The target is a DUF7344 domain-containing protein from Haladaptatus.

Target sequence: MSSDSTDLPRTGTNSIGSDDLDTLMELLADHRRRYALYYLRKQESEVEIDELASRIAEWDSDDRERILTELRHKHLPKMEEVGIIERDGDEVRREDTNDPIDRYLDIAGEVEKLP

Starting antibody Fv, with its heavy chain (HC) and light chain (LC) each numbered sequentially: VH: EVQLVQSGPELKKPGASVKVSCKASGYTFTKYFINWVRQAPGQGLEWMGWIDTKKGKPTYADDFKGRFVFSLDTSVSTAYLQISSLKAEDTAVYYCERENGLGNWGQGTLVTVSS VL: DIQVTQSPSSLSASVGDRVTITCITSTDVSDLINWYQQKPGKVPKLLISGADDLAPGVPSRFSGSGSGTDFTLTISSLQPEDVATYYCLQLSSDITTFGQGTKVEIK

The two are predicted to dock like this:
Amino acid sequence: MSSDSTDLPRTGTNSIGSDDLDTLMELLADHRRRYALYYLRKQESEVEIDELASRIAEWDSDDRERILTELRHKHLPKMEEVGIIERDGDEVRREDTNDPIDRYLDIAGEVEKLP
Amino acid sequence: EVQLVQSGPELKKPGASVKVSCKASGYTFTKYFINWVRQAPGQGLEWMGWIDTKKGKPTYADDFKGRFVFSLDTSVSTAYLQISSLKAEDTAVYYCERENGLGNWGQGTLVTVSS
Amino acid sequence: DIQVTQSPSSLSASVGDRVTITCITSTDVSDLINWYQQKPGKVPKLLISGADDLAPGVPSRFSGSGSGTDFTLTISSLQPEDVATYYCLQLSSDITTFGQGTKVEIK
Repeated sequence: MSSDSTDLPRTGTNSIGSDDLDTLMELLADHRRRYALYYLRKQESEVEIDELASRIAEWDSDDRERILTELRHKHLPKMEEVGIIERDGDEVRREDTNDPIDRYLDIAGEVEKLP
Repeated sequence: EVQLVQSGPELKKPGASVKVSCKASGYTFTKYFINWVRQAPGQGLEWMGWIDTKKGKPTYADDFKGRFVFSLDTSVSTAYLQISSLKAEDTAVYYCERENGLGNWGQGTLVTVSS
Repeated sequence: DIQVTQSPSSLSASVGDRVTITCITSTDVSDLINWYQQKPGKVPKLLISGADDLAPGVPSRFSGSGSGTDFTLTISSLQPEDVATYYCLQLSSDITTFGQGTKVEIK
């Protein structure tokens, strides 16, 4: 139930439907969600939401406390709803997702000059 | 199906105590915080605070610091609200709600404080 | 403390009317506003998250807009089943705050 994905395939299919792609693009349309995913995909274990906010703040010119509040109430719920992350109390982890999201993140990361 | 089932209605005298339970099912209890929300008769919703279900750490809104105590029993996936030194103005329906806001509310517990 | 003020406190409208409910916050809350519907005798139900994201299963006649301090919930064509009290909730800090509610009735 915590990872009950709505629209995204969970395994590496070679294609996805247009509705699933629209969901993916909407998710990636916010730079703080992208920044969160850049960091999380490099982690082997759960990350404190406080730590995630601090890392995003290094790449963003906004206040850490504002980023923390947005993560908790806006970004993490959206990301969890589609199954790309899993919450565990005040910790978060990237879920294993289909291949397309990582390819889009690779391209976005190159364009944004982020790791 | 996520469910939050609350204990039954309570009739109490001023000065007594009450403990409302909120039993969660259909998900891993420690993955989401539990909110508590009050609604006095004929009045609006008031957010009382939340409890971190993994760490057991409560956060209270200012008006609810003192006589209101959130607690847990994770072995039975249950959150508790205890109200001590009951006053007539504590008469209300008390709701628990799962943090992510996806419409996972308990059915409410009416606490009536009357001489 | 972040103040949240809804207007109007109540309204009465005919089936098919466009209904607009406003939520004003005392400080900039970005788009961190949820809207809830509570029908008489029922538990609250999430309608809109993040100011404009319609919750699953909510009819498309409901919409939300706004950013910063001024937010609007719109019912494009009021239906009999929309009789309820509507609440906004600001989520921009560790302490969240409901508006006082707007009661919607049919004439």

All structures and binding effects described here are computed predictions, and experiments might show something different.

## Trial 1: HC p.Tyr32Ser

This change replaces an aromatic ring in CDR-H1 with a small hydroxyl side chain. The starting design has no reliable placement on the target, so the partners of HC Tyr32 are unknown. Predicted affinity decreases. The variant cannot be placed either, leaving no contacts to explain the result, and the starting design remains the current lead.

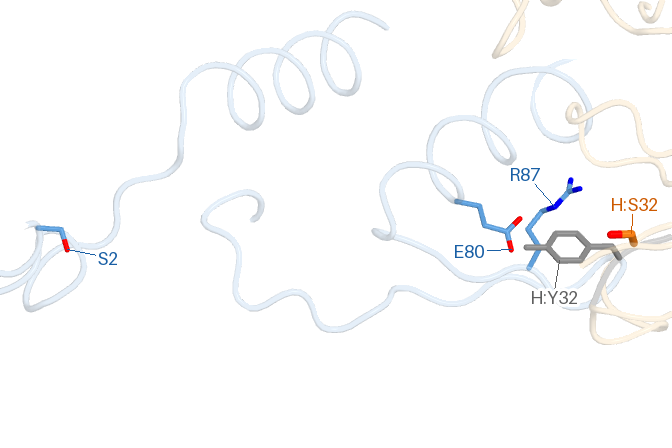
HC p.Tyr32Ser, with the old side chain in gray, the new one in orange, and target Ser2, Glu80 and Arg87 in blue. Throughout, dashed lines are the polar contacts of just the one model drawn; the discussion ignores those that don't recur across predictions.

## Trial 2: Changes in CDR-H2, CDR-L1 and CDR-L2

HC p.Lys54Arg is combined with LC p.Asp31Ser, p.Leu32Phe and p.Asp53Glu, all at positions whose contacts are still undefined. The combination is expected to hurt and is dropped. Its binding geometry remains uncertain, and the effects of the individual changes cannot be separated.

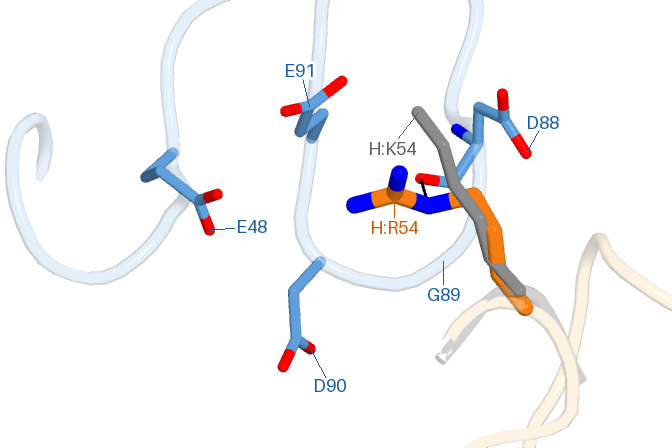
HC p.Lys54Arg with target Glu48, Asp88, Gly89, Asp90 and Glu91.

## Trial 3: HC p.Leu102Lys and LC p.Ser30Gly

HC p.Leu102Lys puts a positive charge in CDR-H3, while LC p.Ser30Gly removes a side chain from CDR-L1. Neither original residue has contacts that can be assigned. The variant is predicted to bind more tightly and becomes the current lead.

The complex now has a defined geometry, in which HC Lys102 forms a salt bridge with target Glu81 and LC Gly30 grazes target Arg66. The charge pair may help anchor the antibody, although the backbone freedom of glycine could also contribute.

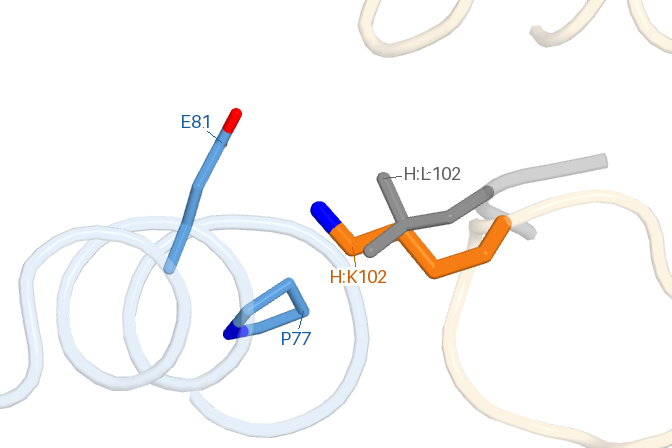
HC p.Leu102Lys with target Pro77 and Glu81.

## Trial 4: HC p.Phe33Asn

HC Phe33 in CDR-H1 rests against Gly89 and Asp90 in a target loop. Exchanging its ring for a small polar amide is predicted to be damaging, so phenylalanine stays. With asparagine the antibody no longer docks convincingly, which suggests that the ring helps seat it against this loop.

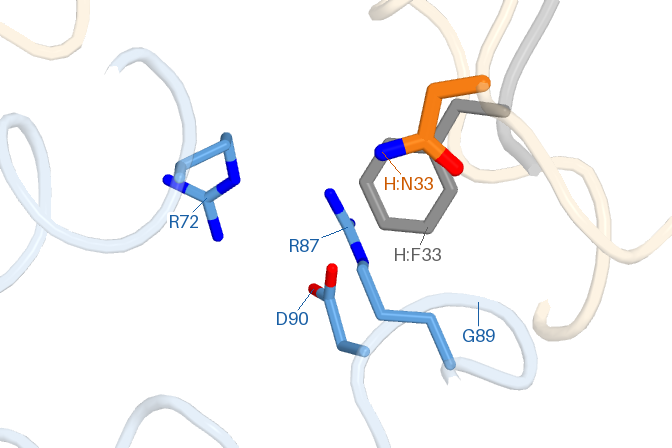
HC p.Phe33Asn with target Arg72, Arg87, Gly89 and Asp90.

## Trial 5: HC p.Phe33Val

The same ring, lying on target Gly89 and Asp90, is now replaced by a short, branched hydrocarbon. Predicted affinity decreases sharply, and the current lead stands. The arrangement of the complex again becomes uncertain. Hydrophobicity alone seems insufficient here, and the position probably needs the reach and flat face of an aromatic ring.

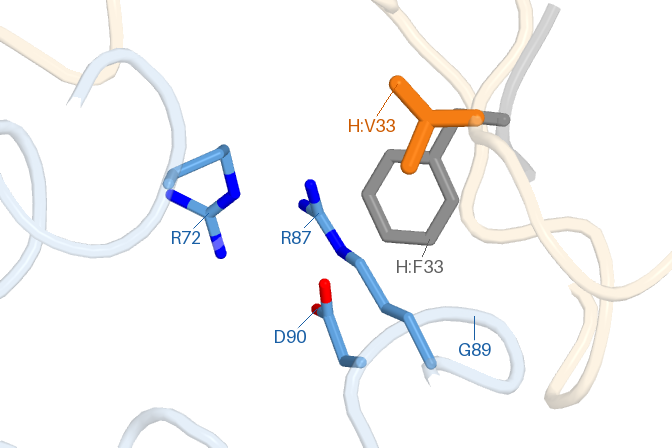
HC p.Phe33Val with target Arg72, Arg87, Gly89 and Asp90.

## Trial 6: LC p.Leu32Val

This change shortens a CDR-L1 side chain that sits against Thr69 and Glu70 on a target helix. It is predicted to be advantageous and is carried forward.

LC Val32 keeps those contacts and also meets target His73, while its neighbors change partners. LC Asp31 moves its salt bridge from target Lys74 to Arg66 and gains a backbone hydrogen bond to target Glu70. The backbone hydrogen bond of LC Ser92 shifts from target Thr69 to His73, and that of LC Asp28 to target Arg66 is lost. The smaller side chain apparently lets the light chain settle into a better fit along the helix.

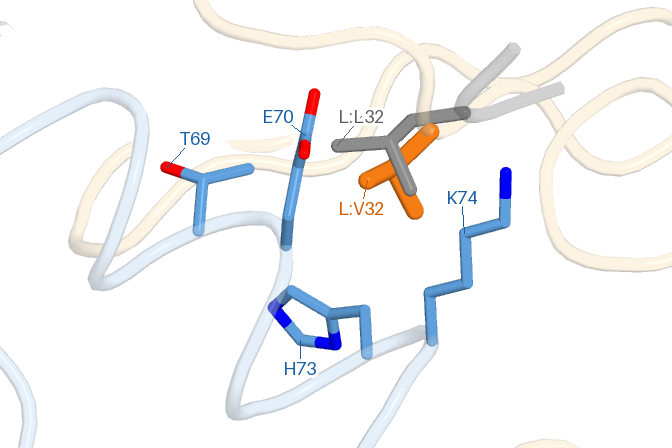
LC p.Leu32Val with target Thr69, Glu70, His73 and Lys74.

## Trial 7: LC p.Val32Tyr

A large phenolic side chain replaces the valine that touches target Thr69, Glu70 and His73. The variant is predicted to bind much more weakly, so valine is retained. No dependable binding geometry remains. Since valine also outperforms leucine, the likely explanation is that there is little room between this position and the helix.

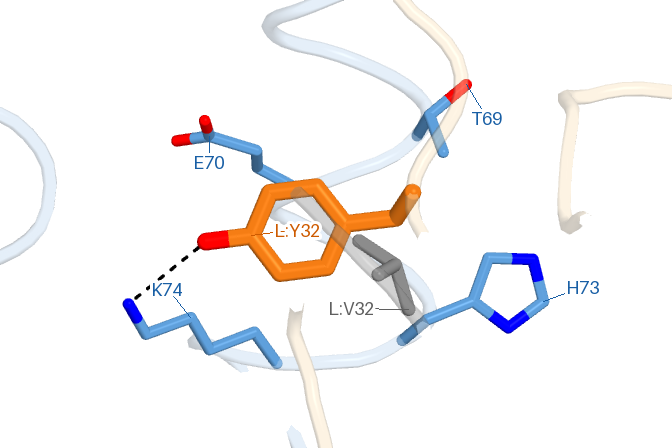
LC p.Val32Tyr with target Thr69, Glu70, His73 and Lys74.

## Trial 8: LC p.Ser92Tyr

LC Ser92 in CDR-L3 makes a backbone hydrogen bond to target His73. Tyrosine in its place is expected to hurt substantially and is not adopted.

LC Tyr92 hydrogen-bonds to target Asp63 and lies against target Arg66, but the bond to His73 is gone. LC Asp31 gives up target Arg66 and Glu70 and returns to Lys74, while LC Ser93 loses its hydrogen bond to target Glu65. The bulky ring seems to make its own contacts at the expense of the surrounding network.

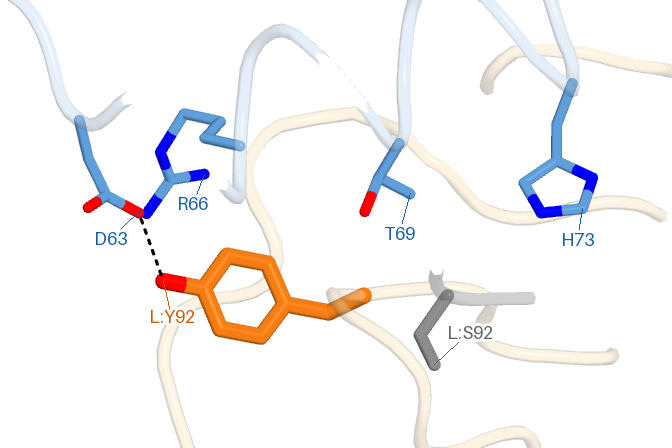
LC p.Ser92Tyr with target Asp63, Arg66, Thr69 and His73.

## Trial 9: Changes in the HC loops and CDR-L1

This trial combines HC p.Tyr32Asn, p.Lys54Tyr and p.Glu99Trp with LC p.Val29Lys. In the current lead, HC Tyr32 lies against target Glu80 and Arg87 and hydrogen-bonds to the former. HC Lys54 forms salt bridges with target Asp88 and Glu91, HC Glu99 pairs with target Arg87, and LC Val29 skims target Glu65, Arg66 and Thr69. Predicted affinity decreases, and none of the changes is kept.

HC Asn32 and LC Lys29 make only glancing contact. HC Tyr54 touches target Asp88 and Glu91 without charge pairing, and HC Trp99 contacts and hydrogen-bonds to target His73. Elsewhere, HC Lys31 loses a salt bridge to target Glu80, HC Lys55 switches from target Asp90 to Glu91, and LC Ser93 gains a backbone hydrogen bond to target Arg72. The lost charge pairs may outweigh the new contacts, but no single change can be blamed.

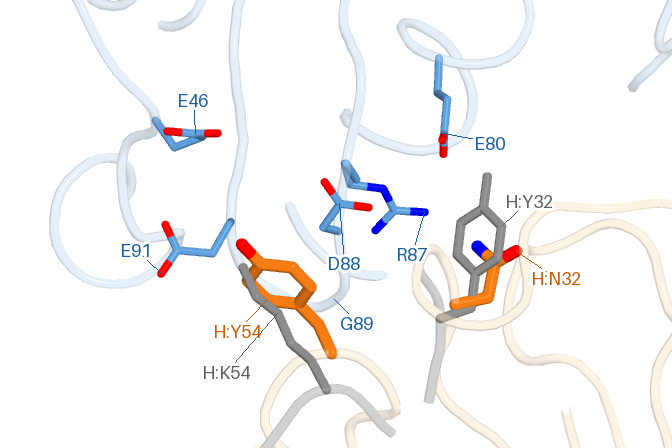
HC p.Lys54Tyr and p.Tyr32Asn with target Glu80, Arg87, Asp88 and Glu91.

## Trial 10: HC p.Phe33Tyr

A hydroxyl is added to the ring that rests on target Gly89 and Asp90. Predicted affinity increases, and this variant becomes the current lead. HC Tyr33 lies against target Arg72 and Asp90 and hydrogen-bonds to the aspartate. Unlike asparagine and valine, tyrosine preserves the aromatic surface, and its polar tip probably suits these charged surroundings.

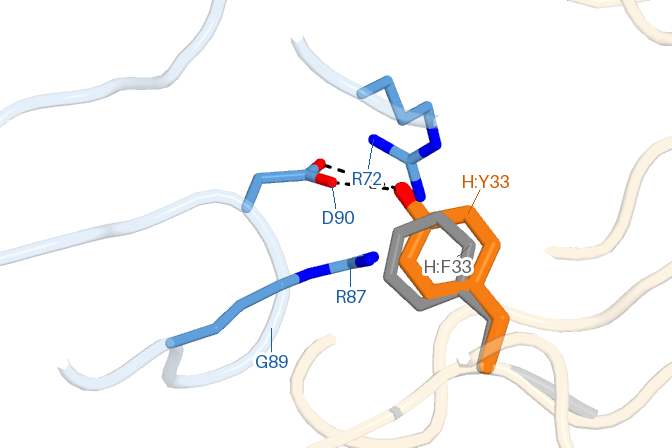
HC p.Phe33Tyr with target Arg72, Arg87, Gly89 and Asp90.

## Trial 11: LC p.Asp53Asn

LC Asp53 in CDR-L2 forms a salt bridge with target Lys78, and asparagine offers nearly the same shape without the charge. The change is predicted to be severely damaging, so aspartate stays. LC Asn53 still reaches the lysine, but through a hydrogen bond alone. Such a large effect from so similar a side chain points to the negative charge as the important feature.

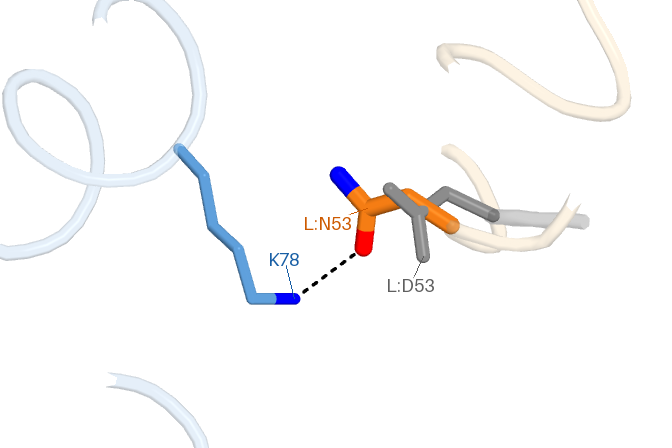
LC p.Asp53Asn with target Lys78.

## Trial 12: HC p.Tyr27Phe and LC p.Ser92Asn

HC p.Tyr27Phe removes a hydroxyl from a CDR-H1 residue with no persistent target contact. LC p.Ser92Asn enlarges the residue whose backbone bonds to target His73. The variant is predicted to bind more weakly and is set aside. HC Phe27 gains no lasting contact and LC Asn92 keeps the backbone bond, so the contacts do not account for the decline.

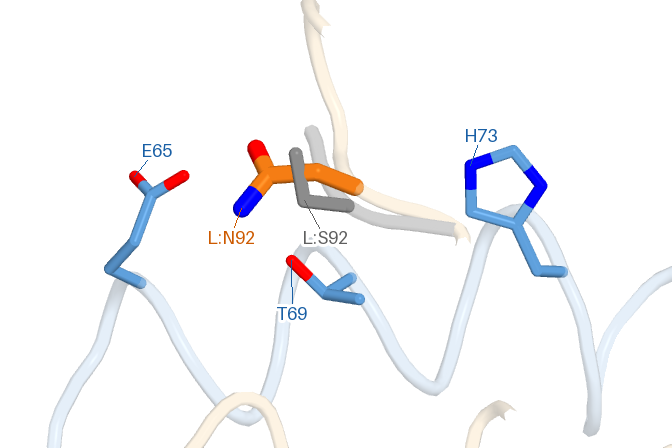
LC p.Ser92Asn with target Glu65, Thr69 and His73.

## Trial 13: Changes across the LC loops

LC p.Val29Pro, p.Ala51Gly, p.Ser92Thr and p.Thr96Ser are made together. Beforehand, LC Val29 brushes target Arg66 and Thr69, LC Ser92 has its backbone bond to target His73, and LC Ala51 and Thr96 have no stable target partners. The set is expected to help and passes into the current lead.

LC Pro29 makes a backbone hydrogen bond to target Thr69, LC Thr92 keeps the bond to target His73, and LC Gly51 and Ser96 remain without steady contacts. Across the interface, the backbones of HC Thr30 and target Gly89 become hydrogen-bonded. Proline may hold CDR-L1 in a suitable shape, though its contribution is not isolated.

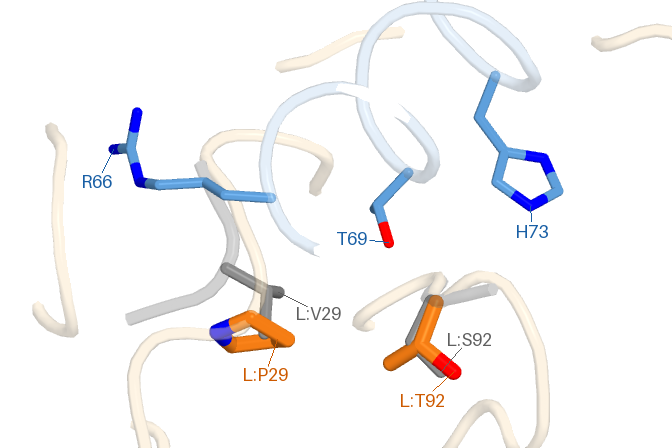
LC p.Val29Pro and p.Ser92Thr with target Arg66, Thr69 and His73.

## Trial 14: HC p.Lys31Pro

HC Lys31 in CDR-H1 lies along target Glu86 and forms a salt bridge with it, while its backbone bonds to that of target Gly89. With proline here, predicted affinity decreases, and the current lead is unchanged.

HC Pro31 only grazes target Arg87 and Gly89. HC Thr30 and LC Pro29 lose their backbone bonds, and HC Tyr32 no longer rests on target Arg87. New contacts of HC Lys54 with target Gly89 and HC Asn100 with target Pro77 apparently do not compensate. Proline lacks both a charge and a backbone NH, and its ring may also distort the loop.

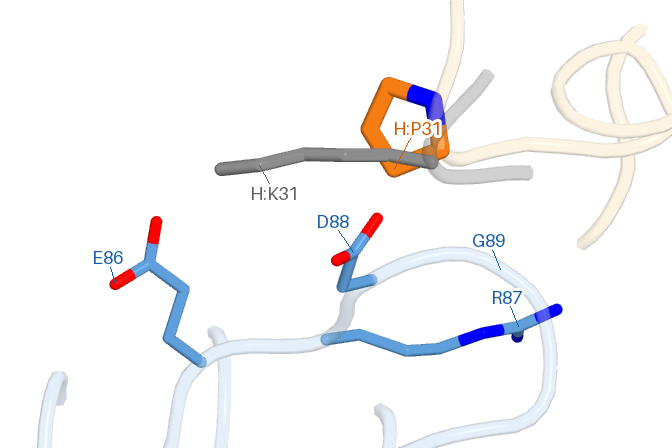
HC p.Lys31Pro with target Glu86, Arg87, Asp88 and Gly89.

## Trial 15: HC p.Asn100Arg

A long, positive side chain replaces HC Asn100 in CDR-H3, which lightly touches target Pro77. The change is predicted to be damaging and is not kept.

HC Arg100 lies against target Pro77 and Glu80 and forms a salt bridge with the glutamate. However, HC Lys102 loses its bridge to target Glu81, HC Tyr32 its packing against target Arg87, and LC Pro29 its bond to target Thr69. Accommodating arginine probably costs more than the new charge pair returns.

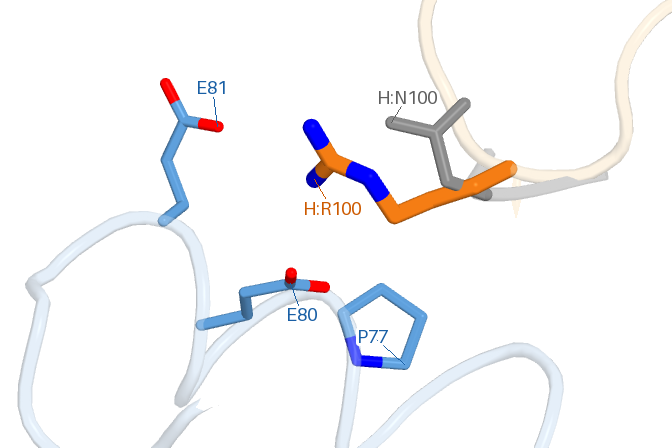
HC p.Asn100Arg with target Pro77, Glu80 and Glu81.

## The final design

The best design is that of trial 13, which is predicted to bind far more tightly than the starting antibody. It carries HC p.Phe33Tyr and p.Leu102Lys, together with LC p.Val29Pro, p.Ser30Gly, p.Leu32Val, p.Ala51Gly, p.Ser92Thr and p.Thr96Ser.

Final sequence: VH: EVQLVQSGPELKKPGASVKVSCKASGYTFTKYYINWVRQAPGQGLEWMGWIDTKKGKPTYADDFKGRFVFSLDTSVSTAYLQISSLKAEDTAVYYCERENGKGNWGQGTLVTVSS VL: DIQVTQSPSSLSASVGDRVTITCITSTDPGDVINWYQQKPGKVPKLLISGGDDLAPGVPSRFSGSGSGTDFTLTISSLQPEDVATYYCLQLTSDISTFGQGTKVEIK

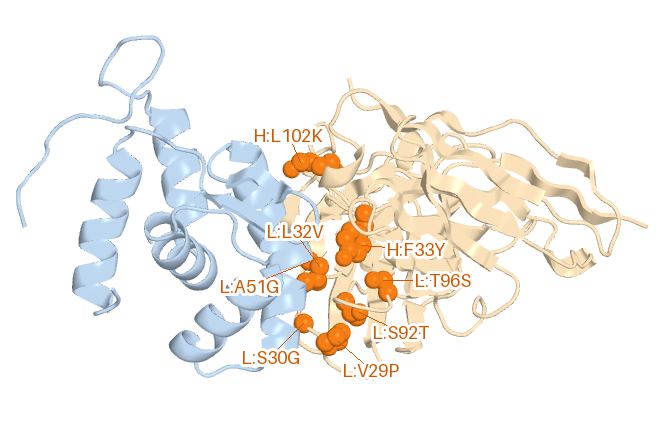
The final complex, with the target in pale blue, the antibody in pale orange, and side chains that differ from the start as orange spheres.

## What the target wants from a binder

Along the target's helical surface, the predictions favor acidic and compact light-chain residues. The clearest cases are a negative charge at LC 53, opposite target Lys78, and a small hydrophobic side chain at LC 32, against target Thr69, Glu70 and His73. LC Asp28 and Asp31 also pair with target Arg66, and LC Asp52 with target Lys74. Serine or threonine suits LC 92, while proline at LC 29 is supported only as part of a group of changes.

On the heavy chain, the predictions favor an aromatic ring at HC 33, preferably tyrosine, against target Arg72 and Asp90. Around it, HC Lys31 pairs with target Glu86, HC Lys54 with target Asp88 and Glu91, HC Lys102 with target Glu81, and HC Glu99 with target Arg72 and Arg87. HC Tyr32 adds packing and a hydrogen bond at target Glu80. Most of these charge pairs are not tested in isolation.

The predictions argue against bulky rings at LC 32 or LC 92, loss of the ring at HC 33, neutralizing LC 53, proline at HC 31 and arginine at HC 100. They favor a new contact only when it is worth more than the interactions it displaces.